A binder for this site on bacterial adenosylcobinamide kinase must cover exposed hydrophobic side chains while accommodating the charged residues, amides and loop backbone that lie among them. The binder considered here is a helical miniprotein of 71 residues. Every structure, and every gain, loss or neutral effect described, is a computational estimate rather than a measurement.

Target sequence: MSKKIFITGGARSGKSSFAEALATELPGKRAYIATAQALDPEMAARIERHRRERDAVWETFEEPLAVADLLRRLQGSHDVVLIDCLTLWLNNVILGRVEADDAILSMSEELVSAFSAFSGTCIVVSNEVGLGIVPDNPLARRFRDLAGIVNQRAAAAADEAYFVASGIPVRMK

Starting binder, the initial working design: GRELLEFLKYILEEFGISEELAERAVEIVEEYAGDEEEAFSELRELFADVDDEGAEQALHIARQAVKALNQ

This is the structural model for those sequences.
């Protein structure tokens, strides 16, 4: 029984831990898609060892940009996918020299489409960035606005959505 | 330039890095912009007390900013 799950919250809210717990409780082969790349091999090894100690059936992919394509390639090979996170993905897109908002939003539509179409359960994590003070930096304001739109699209496509505050998930739909 | 450094501070804070550490990260990136290896060495030391996953994200974010400044 496949589900599309959107999980959001603030920094240090516990949203990633909640997402991992949900995924670990589901049967089948699990993929973890990290939108950060490991730049320190020693740190990467500690992180991977920690994750494997919890569950030996996880497979980790580092994919900062082409998340939609990766998700499509995982069709049929993995039963559960956890994407952590859309917010860092957006950072990667903006700093990767994509210049127009409509191009960025088109990339987000491809990602959301792949999320919605995934054959198994797909869990996506994203930061809630709209509740803070509006930054006085144009690039940060642009990021904040785009992140809000991307989050709305992912949440609309999801079957379930959670807001995690202080380690406590609140079901929003 | 300056806009990118201000964005770096903002995005690090959105990922849970303290304002103090984020400001120091901006200083390091600005000071060592042309010396990527030295910048990363200083940043790794700066984030040494951050949990491993938080530090990985912060280092990735800072690396993207260093690369963007050098373009």
């Amino acid at each position: 029984m496949s589900k599309k799950i959107f999980i959001t919250g603030g920094a240090r809210s516990g949203k990633s831990s909640f997402a991992e717990a949900l995924a670990t409780e589901l049967p089948g082969k699990r993929a973890y898609i990290a939108t950060a790349q490991a730049l320190d091999p020693e740190m990467a090894a500690r992180i991977e060892r920690h994750r494997r100690e919890r569950d030996a059936v996880w497979e980790t992919f580092e994919e900062p940009l082409a998340v939609a394509d990766l998700l499509r390639r995982l069709q049929g090979s993995h039963d559960v996918v956890l994407i952590d996170c859309l917010t860092l993905w957006l950072n990667n897109v903006i700093l990767g020299r994509v210049e127009a908002d409509d191009a960025i939003l088109s990339m987000s539509e491809e990602l959301v489409s792949a999320f919605s179409a995934f054959s198994g359960t797909c869990i996506v994590v994203s930061n809630e960035v709209g509740l803070g003070i509006v930054p006085d930096n144009p690039l940060a304001r642009r990021f904040r606005d785009l992140a809000g739109i991307v989050n709305q699209r992912a949440a609309a496509a999801a079957d379930e959505a959670y807001f995690v505050a202080s380690g406590i998930p609140v079901r929003m739909k | 330039g300056r806009e990118l450094l201000e964005f770096l501070k903002y995005i690090l804070e959105e990922f849970g890095i303290s304002e103090e550490l984020a400001e120091r990260a901006v200083e390091i990136v600005e000071e060592y912009a042309g010396d990527e290896e030295e910048a990363f060495s200083e940043l790794r030391e700066l984030f040494a007390d951050v949990d491993d996953e938080g530090a990985e994200q912060a280092l990735h974010i800072a690396r993207q900013a260093v690369k963007a400044l050098n373009q």

## Mutant 1

G16F with H60T, against the working design: predicted far worse. Binder Phe16 gives up the glycine's backbone hydrogen bond to target Arg12 and lies against Cys85, Thr87 and Leu88, the patch used by binder Phe15. In helix 4, Thr60 loses the histidine's contact with target Leu88 and its hydrogen bond to Asn92. Either change could be costly.

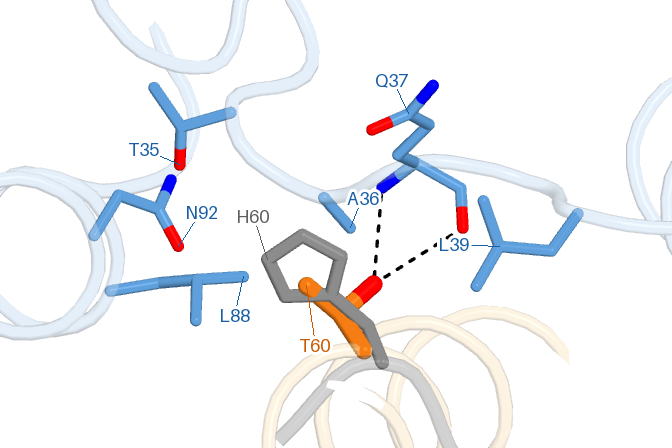
H60T near target Gln37, Leu88 and Asn92, with the old side chain gray, the new one orange and target residues blue. Only one of the repeated predictions is pictured each time, with dashes for its possible hydrogen bonds; only those that persist from model to model count as bonds in the text.

## Mutant 2

With I11H and G16M, the binder is predicted to bind much less readily. Its His11 still touches target Phe143 and Met16 keeps the bond to Arg12, but binder Glu14 loses target Asn127 and Val129 as Phe15 shifts. The end of helix 1 appears to be displaced.

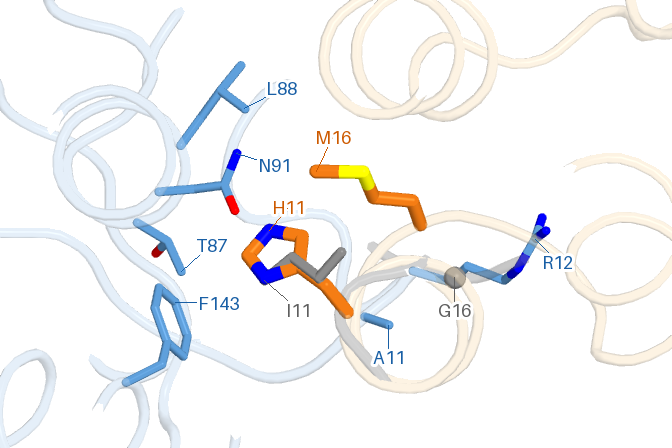
I11H and G16M with target Arg12, Asn91 and Phe143.

## Mutant 3

Predicted affinity after E3V and D52V stands level with that of the working design. Binder Val3 loses target Leu139 but keeps a backbone bond to Asn137. Val52 trades a salt bridge with target Arg46 for nonpolar contact with Arg46 and His50, which may compensate.

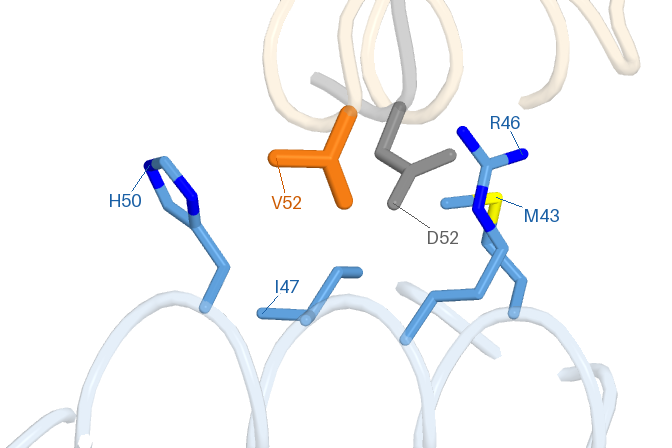
D52V beside target Arg46, Ile47 and His50.

## Mutant 4

D51M, D52M, H60T and R63F together: predicted worse than the working design. Binder Met51 finds no lasting partner, and Met52 leaves target Arg46 for Arg12. Phe63 spreads over target Leu39, Asp40 and Met43, but Thr60 again forfeits Leu88 and Asn92, a plausible cost.

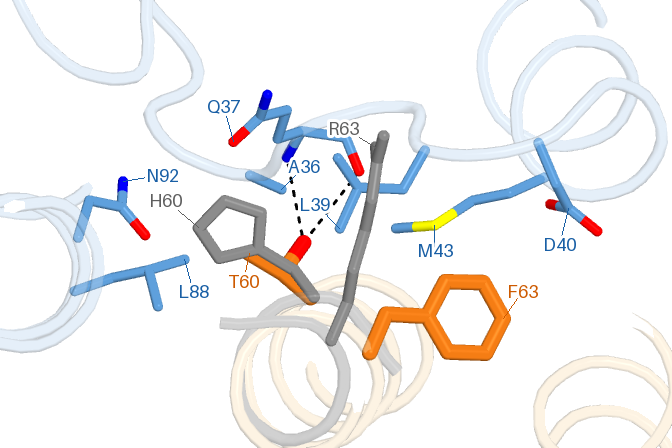
H60T and R63F with target Leu39, Met43, Leu88 and Asn92.

## Mutant 5

Carrying F15V, R44S, E53L and A55L, the binder is expected to bind less readily. Its Val15 is too short to cover target Cys85, Thr87 and Leu88. Ser44 loses salt bridges to target Asp40 and Glu42, and Leu53 loses one to Arg51, while Leu55 simply retains Met43.

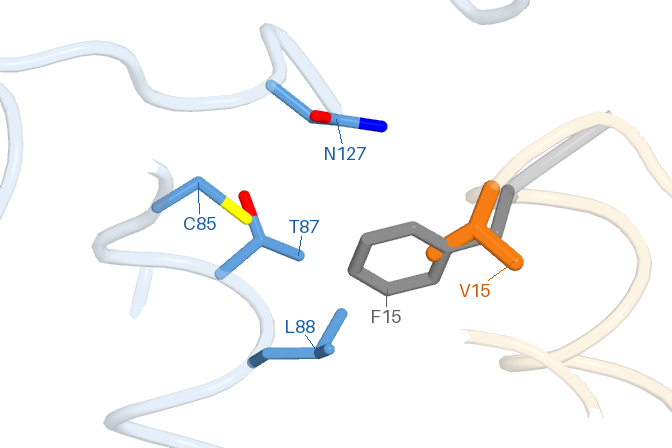
F15V facing target Cys85, Thr87 and Leu88.

## Mutant 6

Computed affinity after E3Q, F15E, A55Y and L59M falls far below that of the working design. Binder Glu15 hydrogen-bonds to target Asn127 but vacates the phenylalanine's patch, and Gln3 loses Pro138 and Leu139. Added contact from Tyr55 and Met59 around target Met43 and Arg46 apparently cannot make up for this.

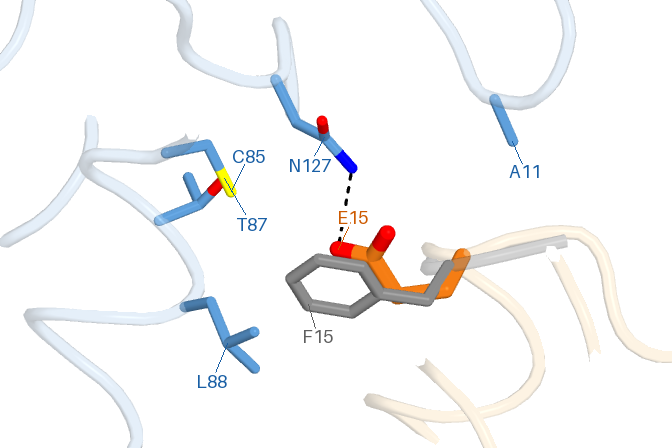
F15E among target Cys85, Thr87, Leu88 and Asn127.

## Mutant 7

F7Y with E53H: predicted better than the working design. Binder Tyr7 keeps the ring against target Leu95, Leu139, Ala140 and Phe143, and adds a hydrogen bond to Asn91. His53 exchanges a salt bridge with target Arg51 for a hydrogen bond to Asp84. Either may account for the gain, and both are carried forward.

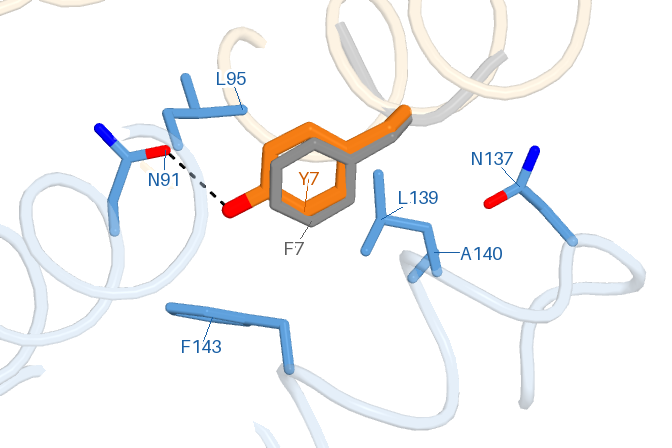
F7Y with target Asn91, Leu95, Leu139 and Phe143.

## Mutant 8

With A33L, E56K, Q64E and A65V, the binder is predicted to bind more readily. Its Glu56 sat close to the like-charged target Glu62; Lys56 forms a salt bridge there, bonds to the Ala36 backbone and extends along Gln37, Ala38 and Met43. This charge reversal is the likeliest cause, since binder Leu33 and Val65 make little or no contact and Glu64 loses a bond to target Asn92. All four substitutions enter the working design.

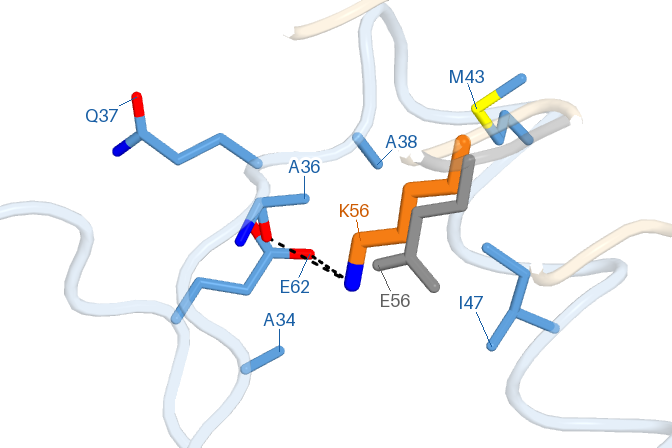
E56K with target Ala36, Met43, Ile47 and Glu62.

## Mutant 9

Modelled affinity after F40M, D52E, E64D and V65T is about that of the working design. Binder Met40 still touches target Leu39, and Glu52 preserves the links to Arg46 and His50. Asp64 and Thr65 only graze target Leu95, suggesting that little depends on them.

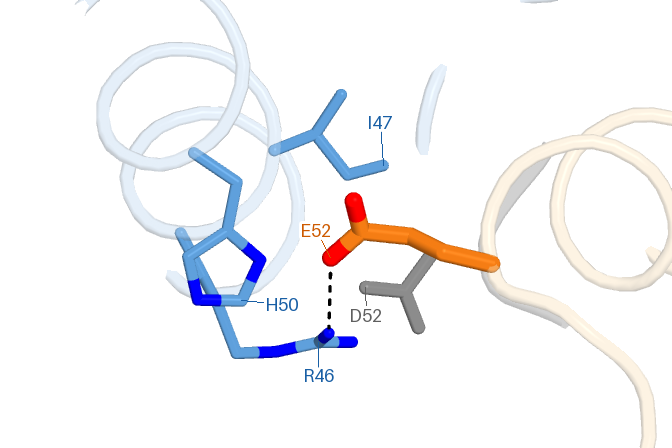
D52E beside target Arg46, Ile47 and His50.

## Mutant 10

Y7Q, F15Y, F40L and E64M, against the working design: predicted far worse. Binder Gln7 finds new hydrogen bonds but loses target Asn91, Leu95 and Phe143. Leu40 leaves target Leu39, while Met64 adds Asn92. Tyr15 keeps its patch and bonds to target Thr87, Leu88 and Asn91, so the missing ring at binder position 7 is the clearer suspect, though a cost of burying the new hydroxyl remains possible.

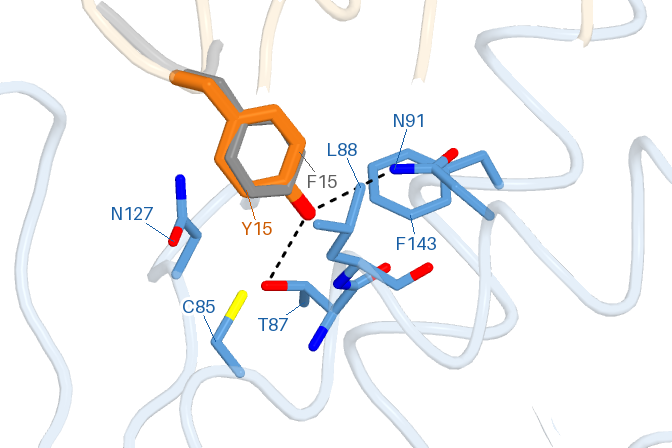
F15Y with target Thr87, Leu88 and Asn91.

## Mutant 11

Given L4F, E14K, F15D and K56M, the binder is expected to bind less readily. Its Phe4 gains contact with target Leu95 and Leu139, and Lys14 behaves like the glutamate. However, Asp15 abandons the patch around target Leu88, and Met56 can form neither the Glu62 salt bridge nor the lysine's bond to Ala36.

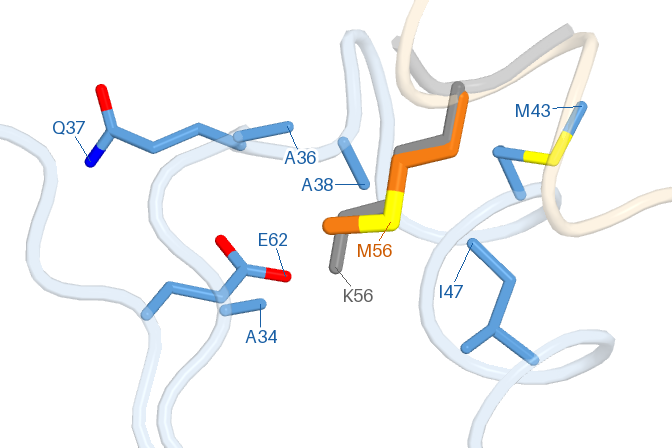
K56M with target Ala36, Ile47 and Glu62.

## Mutant 12

Predicted affinity after L4F and Y7N stands below that of the working design. Binder Asn7 bonds to the target Ala140 backbone but no longer reaches Asn91, Leu95 or Phe143. Phe4 again rests on target Leu95 and Leu139, seemingly a poor replacement for the lost ring.

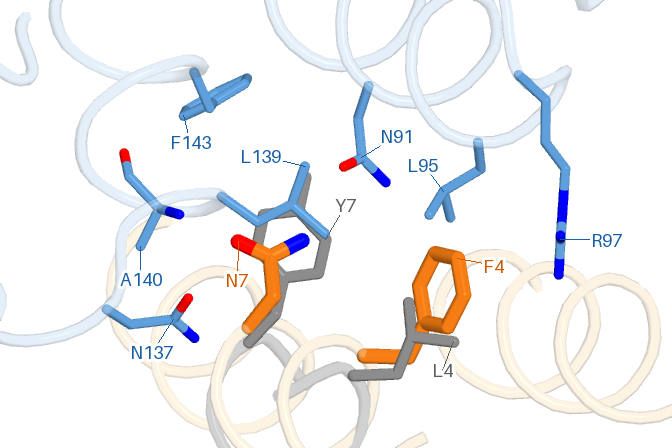
Y7N and L4F with target Leu95, Leu139, Ala140 and Phe143.

## Mutant 13

Y10N with F15T: predicted far worse than the working design. Binder Asn10 loses target Pro135 and Phe143, and Thr15 only brushes Thr87 and Leu88. Removing these rings from helix 1 probably leaves much of the hydrophobic surface uncovered.

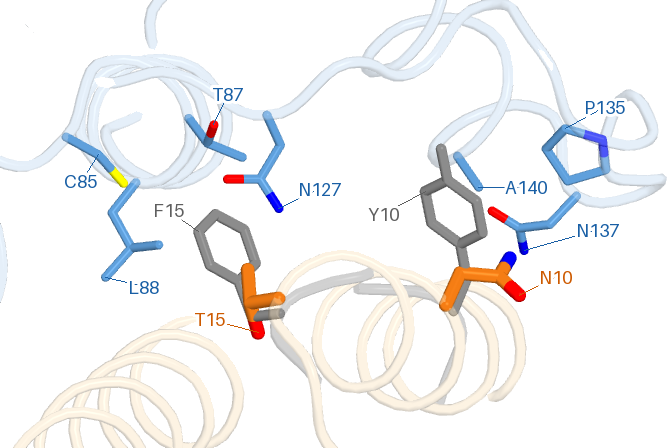
F15T and Y10N with target Thr87, Leu88, Pro135 and Ala140.

## Mutant 14

With R44K and L59M, the binder is predicted to bind much as before. Its Lys44 keeps the salt bridge to target Asp40, and Met59 stays on Leu39 while losing Met43. Charge and hydrophobic character are conserved, which may suffice.

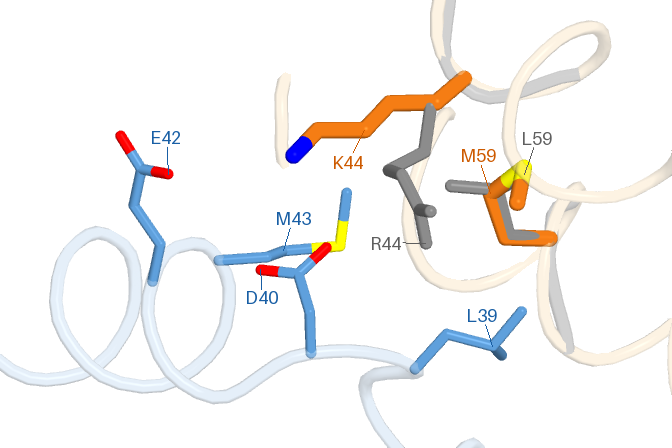
R44K and L59M with target Leu39, Asp40 and Met43.

## Mutant 15

Computed affinity after Y10A and H60V lies far below that of the working design. Binder Ala10 loses target Pro135 and Phe143. Val60 still touches target Ala36 and Leu88, but its side chain cannot replace the histidine's hydrogen bonding, and the links to Gln37 and Asn92 disappear. Both interface helices are affected.

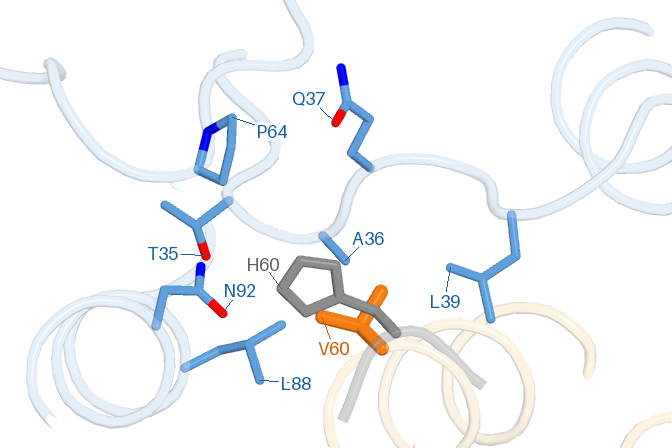
H60V with target Ala36, Gln37, Leu88 and Asn92.

## Mutant 16

E14V with D52Y, against the working design: predicted equivalent. Binder Val14 keeps the bond to target Asn127, which needs only backbone, and still touches Val129. Tyr52 replaces polar links with packing against target Arg46, Ile47 and His50, much as valine did.

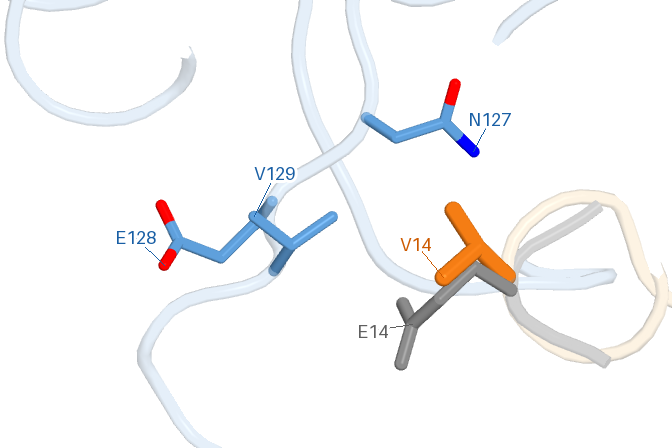
E14V beside target Asn127 and Val129.

## Mutant 17

Carrying E6K and G16R, the binder is expected to bind less readily. Its Lys6 loses the hydrogen bond to target Asn137. Arg16 loses the backbone bond to target Arg12 and brings a positive charge next to it, probably adding repulsion.

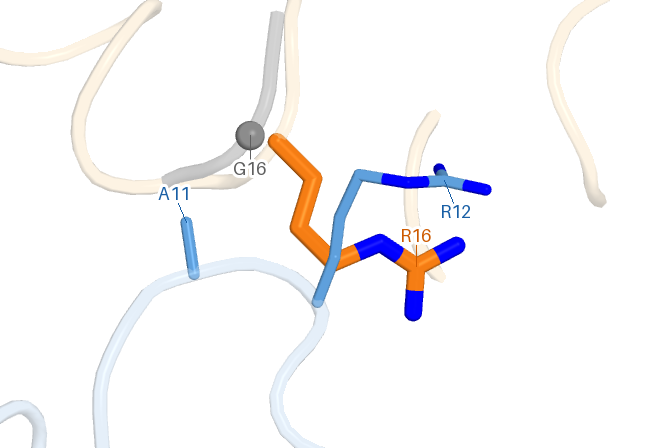
G16R beside target Ala11 and Arg12.

## What the predictions favor

The best design overall is mutant 8, which carries F7Y, A33L, E53H, E56K, Q64E and A65V and is predicted to bind better than the start, with a confidently modelled interface.

Final sequence: GRELLEYLKYILEEFGISEELAERAVEIVEEYLGDEEEAFSELRELFADVDDHGAKQALHIAREVVKALNQ

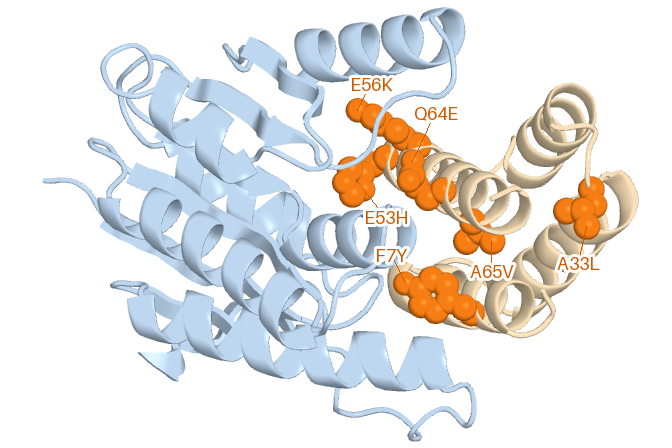
The final complex, with the target pale blue, the binder pale orange and side chains differing from the start as orange spheres.

Because substitutions always come in groups, the preferences at single positions are inferences. On binder helix 1, the predictions favor aromatic rings: Tyr7 between target Leu95, Leu139 and Phe143 with a bond to Asn91, Tyr10 on Pro135 and Phe143, and Phe15 on Cys85, Thr87 and Leu88. Glycine is favored at binder position 16, where every larger residue tried belongs to a poorer mutant.

On helix 4, they favor Lys56 opposite target Glu62 and His60 bridging the Gln37 backbone and Asn92, with His53 near Asp84 a possible contributor. Binder positions 14 and 52 accept varied side chains, and 44 and 59 accept conservative changes. The predictions argue against small or charged replacements for the rings, against trading ring contact for hydrogen bonds, and against like charges beside target Glu62 or Arg12.